Mutating a minibinder against a bacterial NUDIX protein

The target is a bacterial NUDIX domain-containing protein, or possibly one domain of it: MAEKVYGFVLRDGEEERELLVFEHAGIPEAGLQVPGGTVEVGETPLQAVSREVLEESGLPLGGWEAATTFEANGQLWRCYVTTPAMVLPDTWRCEPLGPERAQGLRFEYRWTPLEGGDELAGAQEEARRAVAAFVAGRGG

The starting minibinder is: NNSESLPFPLAVLQNQLRVLEEQYEAVVASGEDDQEELAILAYFIEYAKKQIVLRKEVDAAEQ

In silico complex, binder last:
Amino acid sequence: MAEKVYGFVLRDGEEERELLVFEHAGIPEAGLQVPGGTVEVGETPLQAVSREVLEESGLPLGGWEAATTFEANGQLWRCYVTTPAMVLPDTWRCEPLGPERAQGLRFEYRWTPLEGGDELAGAQEEARRAVAAFVAGRGG
Amino acid sequence: NNSESLPFPLAVLQNQLRVLEEQYEAVVASGEDDQEELAILAYFIEYAKKQIVLRKEVDAAEQ
Repeated sequence: MAEKVYGFVLRDGEEERELLVFEHAGIPEAGLQVPGGTVEVGETPLQAVSREVLEESGLPLGGWEAATTFEANGQLWRCYVTTPAMVLPDTWRCEPLGPERAQGLRFEYRWTPLEGGDELAGAQEEARRAVAAFVAGRGG
Repeated sequence: NNSESLPFPLAVLQNQLRVLEEQYEAVVASGEDDQEELAILAYFIEYAKKQIVLRKEVDAAEQ
């Protein structure tokens, strides 16, 4: 069973906590997503999420916490969350590194409320709800 | 001709480097032997330094 990692990057907005999301430029049917990908041979899940987020967003982020793990699409999904101290732009376009670059893909990044915001594509929406519950429950 | 995307202006990249260096120092100071986290941060610090050099080169060429 393939292992996938997904990186949920948070920031404190004016009114509420926000989640970093992206769209495929020119491919609206792909839906709203968070960066992620397959854990490679010889790689830990932490290494994978750090690498995938860098490759797909340009952000070199640490401080990842494991939020939830579940099965989706015949895969094991490991979802991580971080709230980095870095200056995070409101929007940007990223030409991802790795295989997606060879396909000419471009990712357009923006923020949406972690709760009550725009719905993510497919099983990523269920992942978002689990991450939101994790973040809300840390005090209790 | 640099075909790689450079999505961030210089000031943002410099902030990334500063934060990464602070994170690295904080892990060292904590006394926890978290070799995986230190290795990841070290790689990111070097990556950020390279991005700053490239950003300066691109900015100079676009004048």

All structures and binding effects here are model predictions, and experiments might show something different.

Q16, in the binder's first helix, packs against the target's P60 and M86. What does Q16->K do relative to the parent, meaning the best design so far? Predicted binding is greatly reduced, and the mutant has no reliable bound position. Proline and methionine offer a nonpolar surface, so lysine's charge is probably left without a partner.

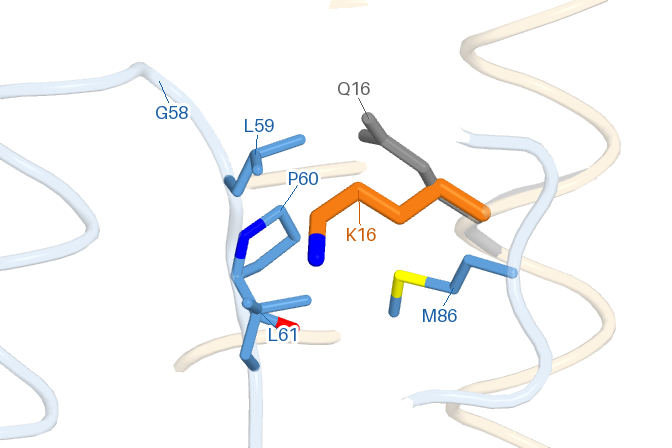
Q16->K overlaid on the parent's pose near target P60 and M86, with the old side chain gray, the new one orange and target residues blue. Each close-up shows one of several predicted models, with close polar atoms joined by dashes; the description keeps to bonds found in a majority of the models.

Binder loop residue S3 makes a backbone hydrogen bond with target R101, while E36, in the second helix, hydrogen-bonds to target T44 and touches T44 and L46. How does S3->G + E36->Q fare? The calculation strongly disfavors it and cannot place it with confidence. Glycine may loosen the loop, or the neutral amide may be a poorer partner for T44, but the two effects cannot be separated.

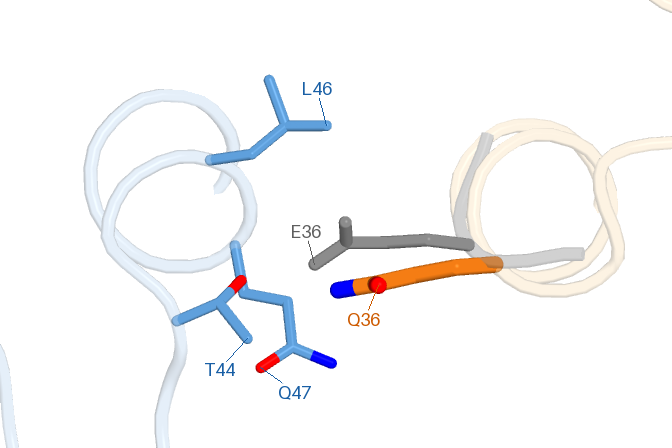
E36->Q overlaid on the parent's pose, beside target T44, L46 and Q47.

Y47, in the binder's second helix, rests on target L54. What happens when Y47->F removes its hydroxyl? Predicted binding is reduced. F47 still meets L54 and also reaches target L97, and binder E4 gains a salt bridge with target R101. These added contacts do not account for the decline.

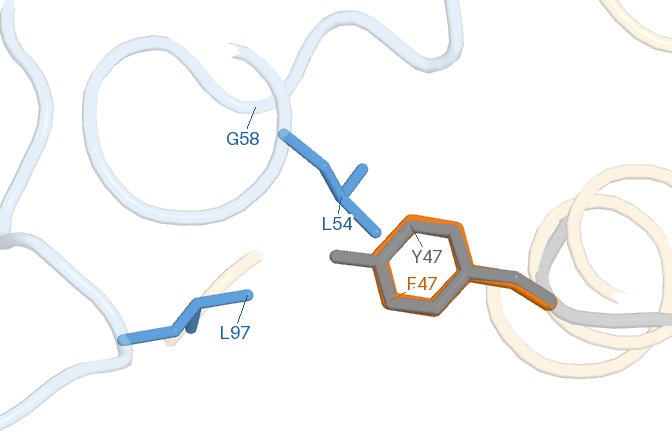
Y47->F with target L54, G58 and L97.

L20, in the binder's first helix, lies against target P60 and M86. What is the effect of L20->V? This mutant is heavily disfavored by the calculation, with no dependable docking arrangement. Valine is also nonpolar, but it is shorter and less comfortable in a helix, so it may fail to fill the space that leucine occupies.

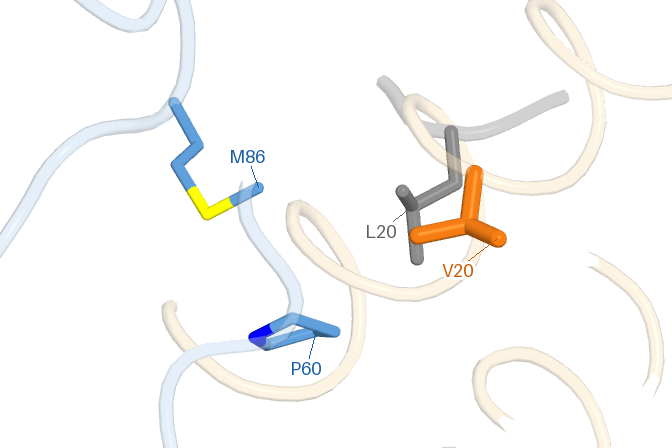
L20->V beside target P60 and M86.

From the binder's second helix, F44 contacts target S50, L54, P60 and L61. How does the complex respond to F44->Y? Predicted binding drops sharply, and the mutant's placement becomes uncertain. The only addition is a hydroxyl, which suggests that this largely nonpolar site has little room for an extra atom or no partner for a polar one.

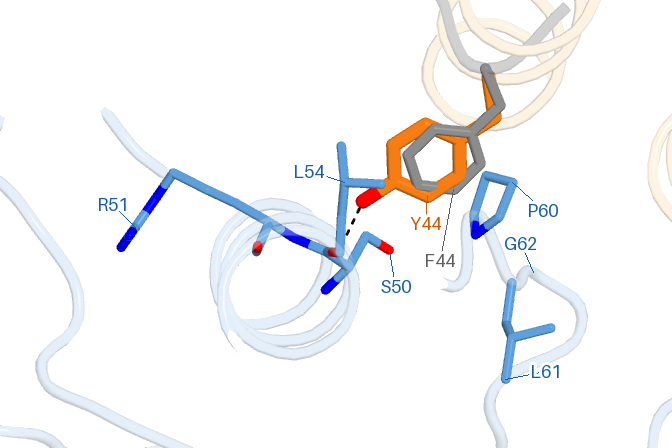
F44->Y among target S50, L54, P60 and L61.

F8, in the loop before the binder's first helix, nestles among target G58, L59, P89 and W92. What follows from F8->W? It is disfavored by the calculation. W8 keeps those neighbors and adds a hydrogen bond to the G58 backbone, but binder P7 loses target W92 and binder V12 loses target P89. The larger ring seems to fit at the expense of the packing around it.

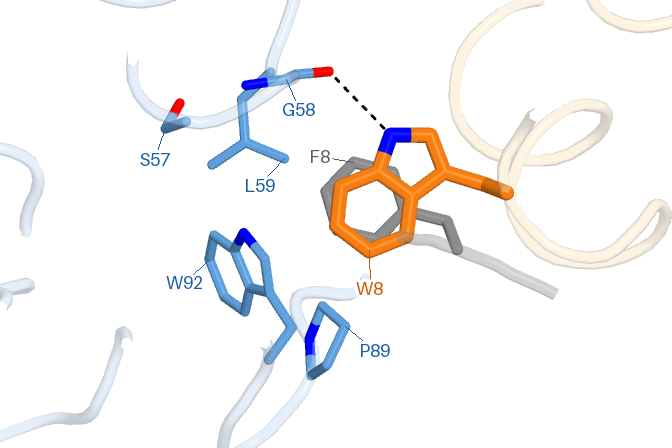
F8->W with target G58, L59, P89 and W92.

Binder Q16 sits on target P60 and M86, and binder Y47 on target L54. What does Q16->R + Y47->W give? Predicted binding is much reduced, and no convincing complex emerges. Arginine plausibly suffers from the same charge mismatch as lysine, though the bulky tryptophan could also contribute.

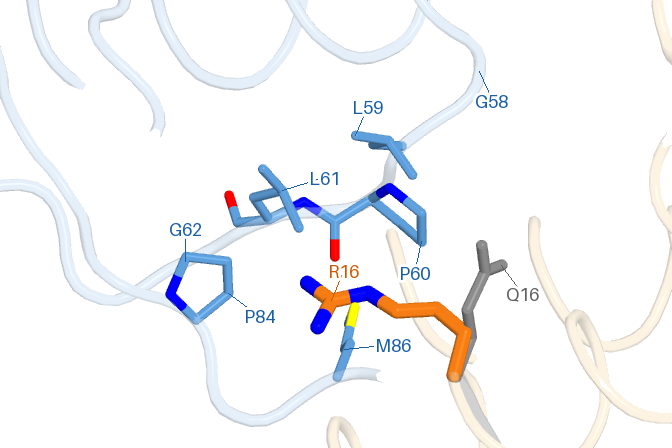
Q16->R overlaid on the parent's pose, near target L59, P60, L61 and M86.

E37, in the binder's second helix, only grazes target G63. How does E37->L compare with the parent? The calculation strongly disfavors the mutant and leaves its binding position unresolved. So faint a contact does not explain so large an effect. Perhaps this edge of the interface, near water and the target's loop backbone, needs a polar side chain.

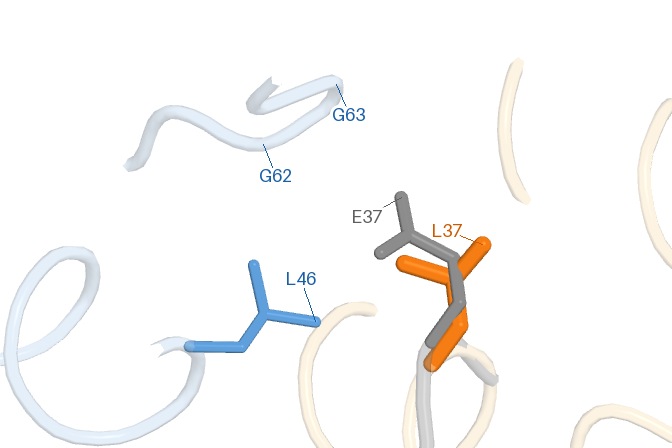
E37->L near target L46, G62 and G63.

Binder F44 is surrounded by target S50, L54, P60 and L61. What is the outcome of F44->W? Predicted binding is greatly reduced, again without a trustworthy pose. Together with the tyrosine result, this suggests a site closely matched to phenylalanine, where a larger or more polar ring fits badly.

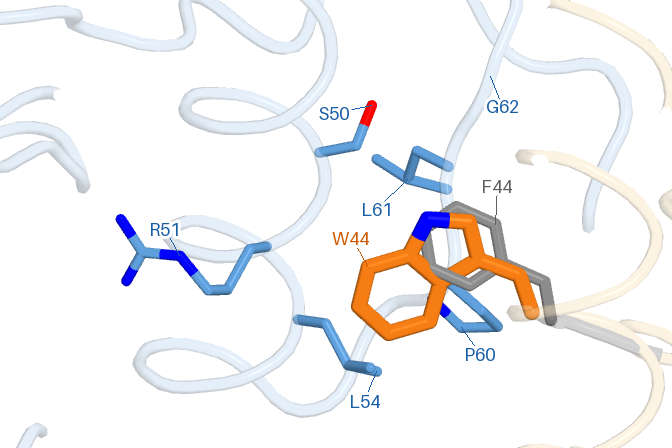
F44->W overlaid on the parent's pose, among target S50, L54, P60 and L61.

I40, in the binder's second helix, packs against target L46 and Q47. What does I40->T change? Predicted binding is reduced. T40 merely brushes target S50. Binder E36 gains packing with target Q47 but loses it with T44 and L46, and binder P7 loses target W92. Threonine is probably too small and polar to cover L46 as isoleucine does.

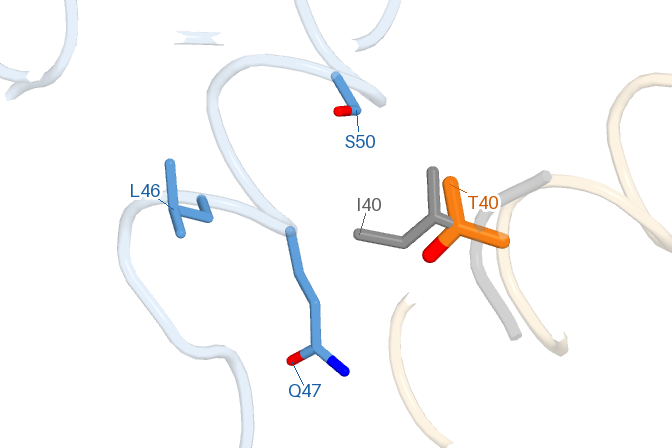
I40->T with target L46, Q47 and S50.

Binder loop residue S5 touches target E95, and binder Y47 touches target L54. How is S5->M + Y47->W judged? It is strongly disfavored, and the calculation finds no settled way to dock it. Both mutants containing W47 have fared badly, which casts suspicion on that large ring, but each carries another mutation that could be responsible.

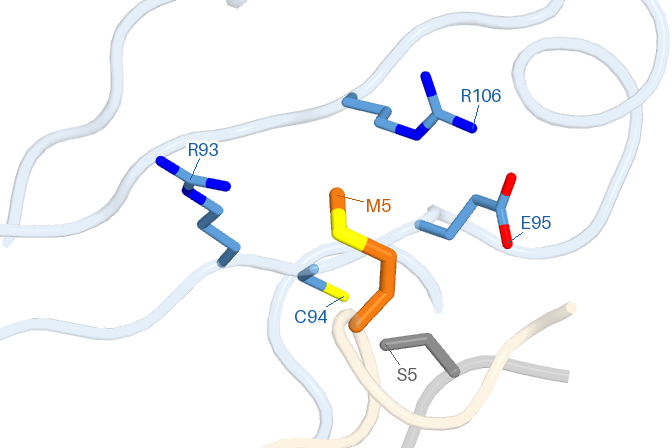
S5->M near target R93, E95 and R106.

Binder loop residue N2 has no lasting target contact, whereas N15, in the first helix, packs on target V87 and hydrogen-bonds to its backbone. What results from N2->L + N15->H? Predicted binding falls steeply. L2 remains unengaged, and H15 keeps both interactions with V87 while also touching target M86. However, binder V12 loses target P89 and binder V19 loses target A85. The histidine ring may nudge the helix away, although its effect is not isolated.

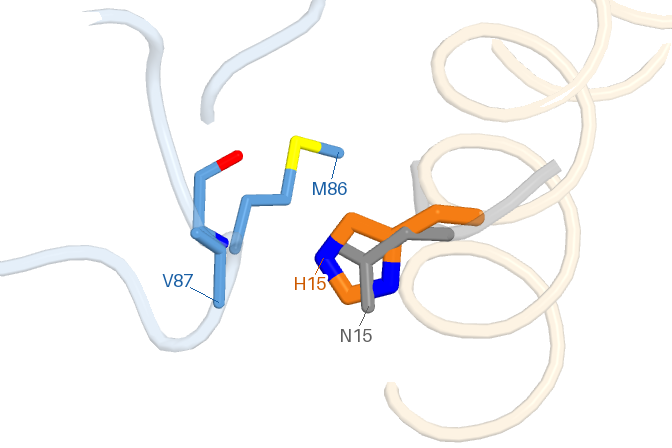
N15->H beside target M86 and V87.

The amide side chain of binder Q16 lies against target P60 and M86. What about Q16->M? Predicted binding is improved, and this mutant becomes the parent. M16 has the same partners, and binder Y47 now also reaches target P60. Methionine offers similar length and flexibility without the polar tip, which likely suits this nonpolar patch and fits the poor showing of the charged replacements.

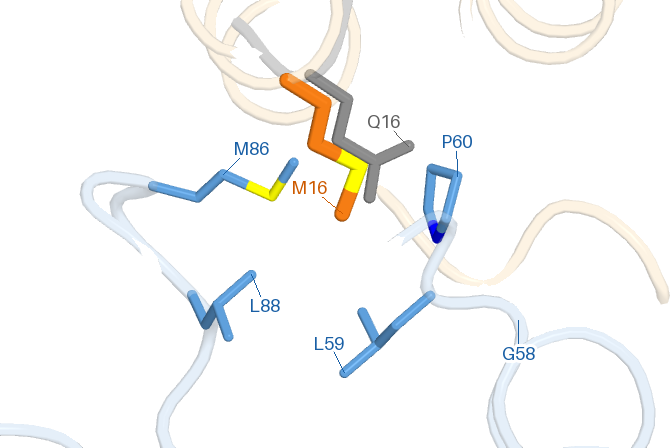
Q16->M with target L59, P60, M86 and L88.

In the new parent, binder Y47 contacts target L54 and P60. Where does Y47->I leave the design? It is heavily disfavored by the calculation. I47 scarcely reaches L54 and no longer packs on P60. The shorter, branched side chain probably cannot span the gap, though reach alone does not explain why phenylalanine also trails tyrosine.

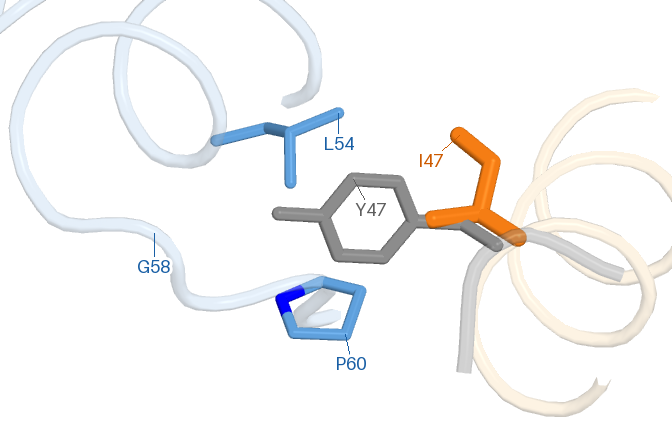
Y47->I near target L54, G58 and P60.

Neither R18, in the binder's first helix, nor A48, in its second, makes a persistent target contact. What does R18->E + A48->V do? The calculation favors it, and both mutations join M16 in the parent. V48 now packs on target P60, which binder Y47 gives up, while E18 stays out of contact. Valine may fill a small gap beside the proline, but the charge reversal could also matter, so neither mutation can take sole credit.

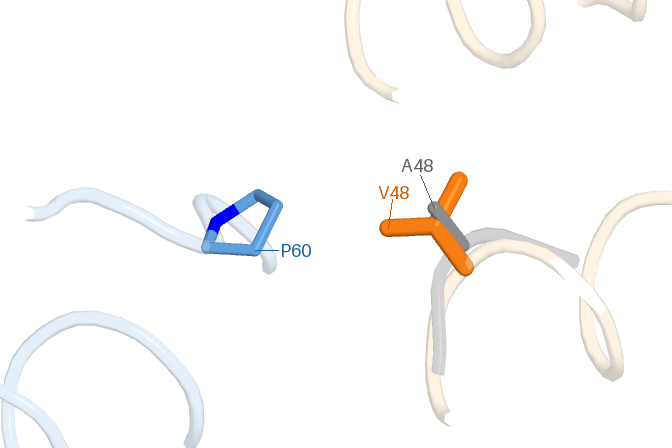
A48->V beside target P60.

Binder F8 packs among target G58, L59, P89 and W92. How does F8->Y turn out? Predicted binding is greatly reduced. Y8 retains those contacts and forms hydrogen bonds with target W92 and the backbone of target S57, yet binder V12 loses target P89, as it does with tryptophan. The new bonds may not repay the cost of burying a polar group and shifting nearby packing.

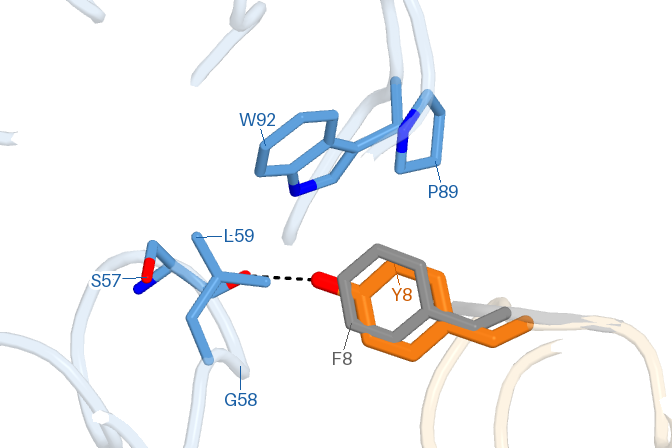
F8->Y with target S57, G58, L59, P89 and W92.

Binder N15 lies against target V87 and hydrogen-bonds to its backbone. What is the verdict on N15->I? The mutant is strongly disfavored by the calculation. I15 makes only glancing contact with target M86, and binder L20 loses its packing on M86. Isoleucine's side chain cannot form the hydrogen bond. Since the histidine mutant keeps that bond and still fares poorly, asparagine's compact shape may matter too.

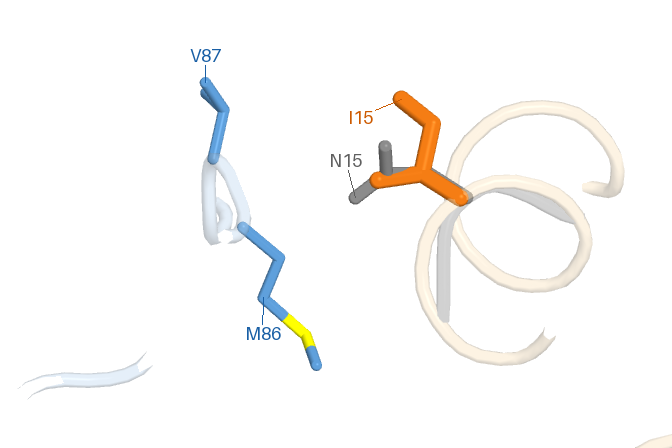
N15->I beside target M86 and V87.

Binder F44 contacts target S50, L54, P60 and L61, and binder V48 contacts target P60. What comes of F44->E + V48->F? Predicted binding is much reduced. E44 retains only P60, which F48 also touches, and binder Y43 picks up target L54. In the binder's first helix, V12 loses target P89, V19 loses target A85, and N15 loses its hydrogen bond to target V87. A charge in the nonpolar site is a likely cause, though the bulk of F48 may add to it.

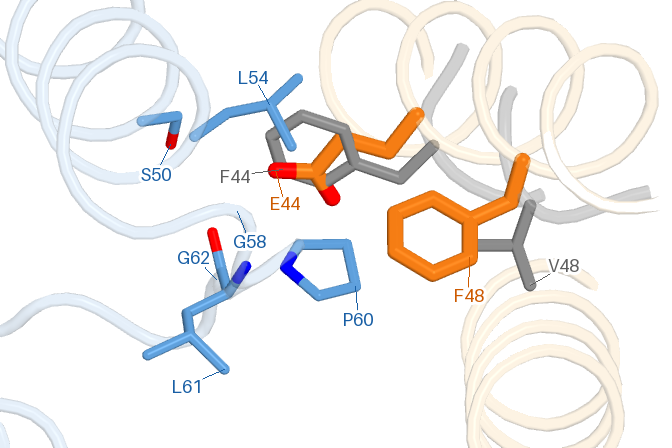
F44->E + V48->F with target S50, L54, P60 and L61.

The best design overall carries Q16->M + R18->E + A48->V. Its predicted binding is greatly improved over the start, and its interface is modelled with confidence. Its sequence is: NNSESLPFPLAVLQNMLEVLEEQYEAVVASGEDDQEELAILAYFIEYVKKQIVLRKEVDAAEQ

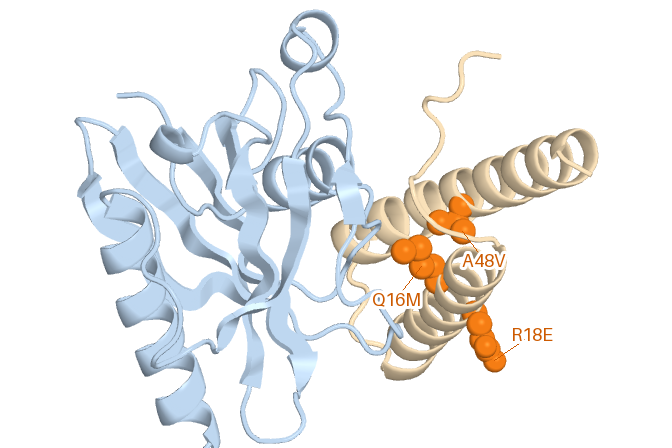
The final complex, with the target pale blue, the binder pale orange and the side chains that differ from the start shown as orange spheres.

For this target, the predictions favor closely fitted nonpolar side chains around its P60 and M86. On the binder, that means methionine at 16 and leucine at 20, with V19 against target A85 and M86. Valine at 48 also meets P60, though it is favored only in combination with E18. Phenylalanine is preferred at binder position 44, against target S50, L54, P60 and L61, and at position 8, against target G58, L59, P89 and W92. Binder V12 covers target P89, I40 covers target L46, and tyrosine is the best residue tried at 47, beside target L54.

The predictions also favor keeping a few polar binder residues: N15 for the backbone of target V87, E36 for target T44, and E37, which hydrogen-bonds to the backbone of target G63 in the final model. They argue against positive charge at 16, smaller side chains at 20, 40 and 47, nonpolar replacements at 15 and 37, and larger or more polar rings at 8 and 44, even when those rings add hydrogen bonds.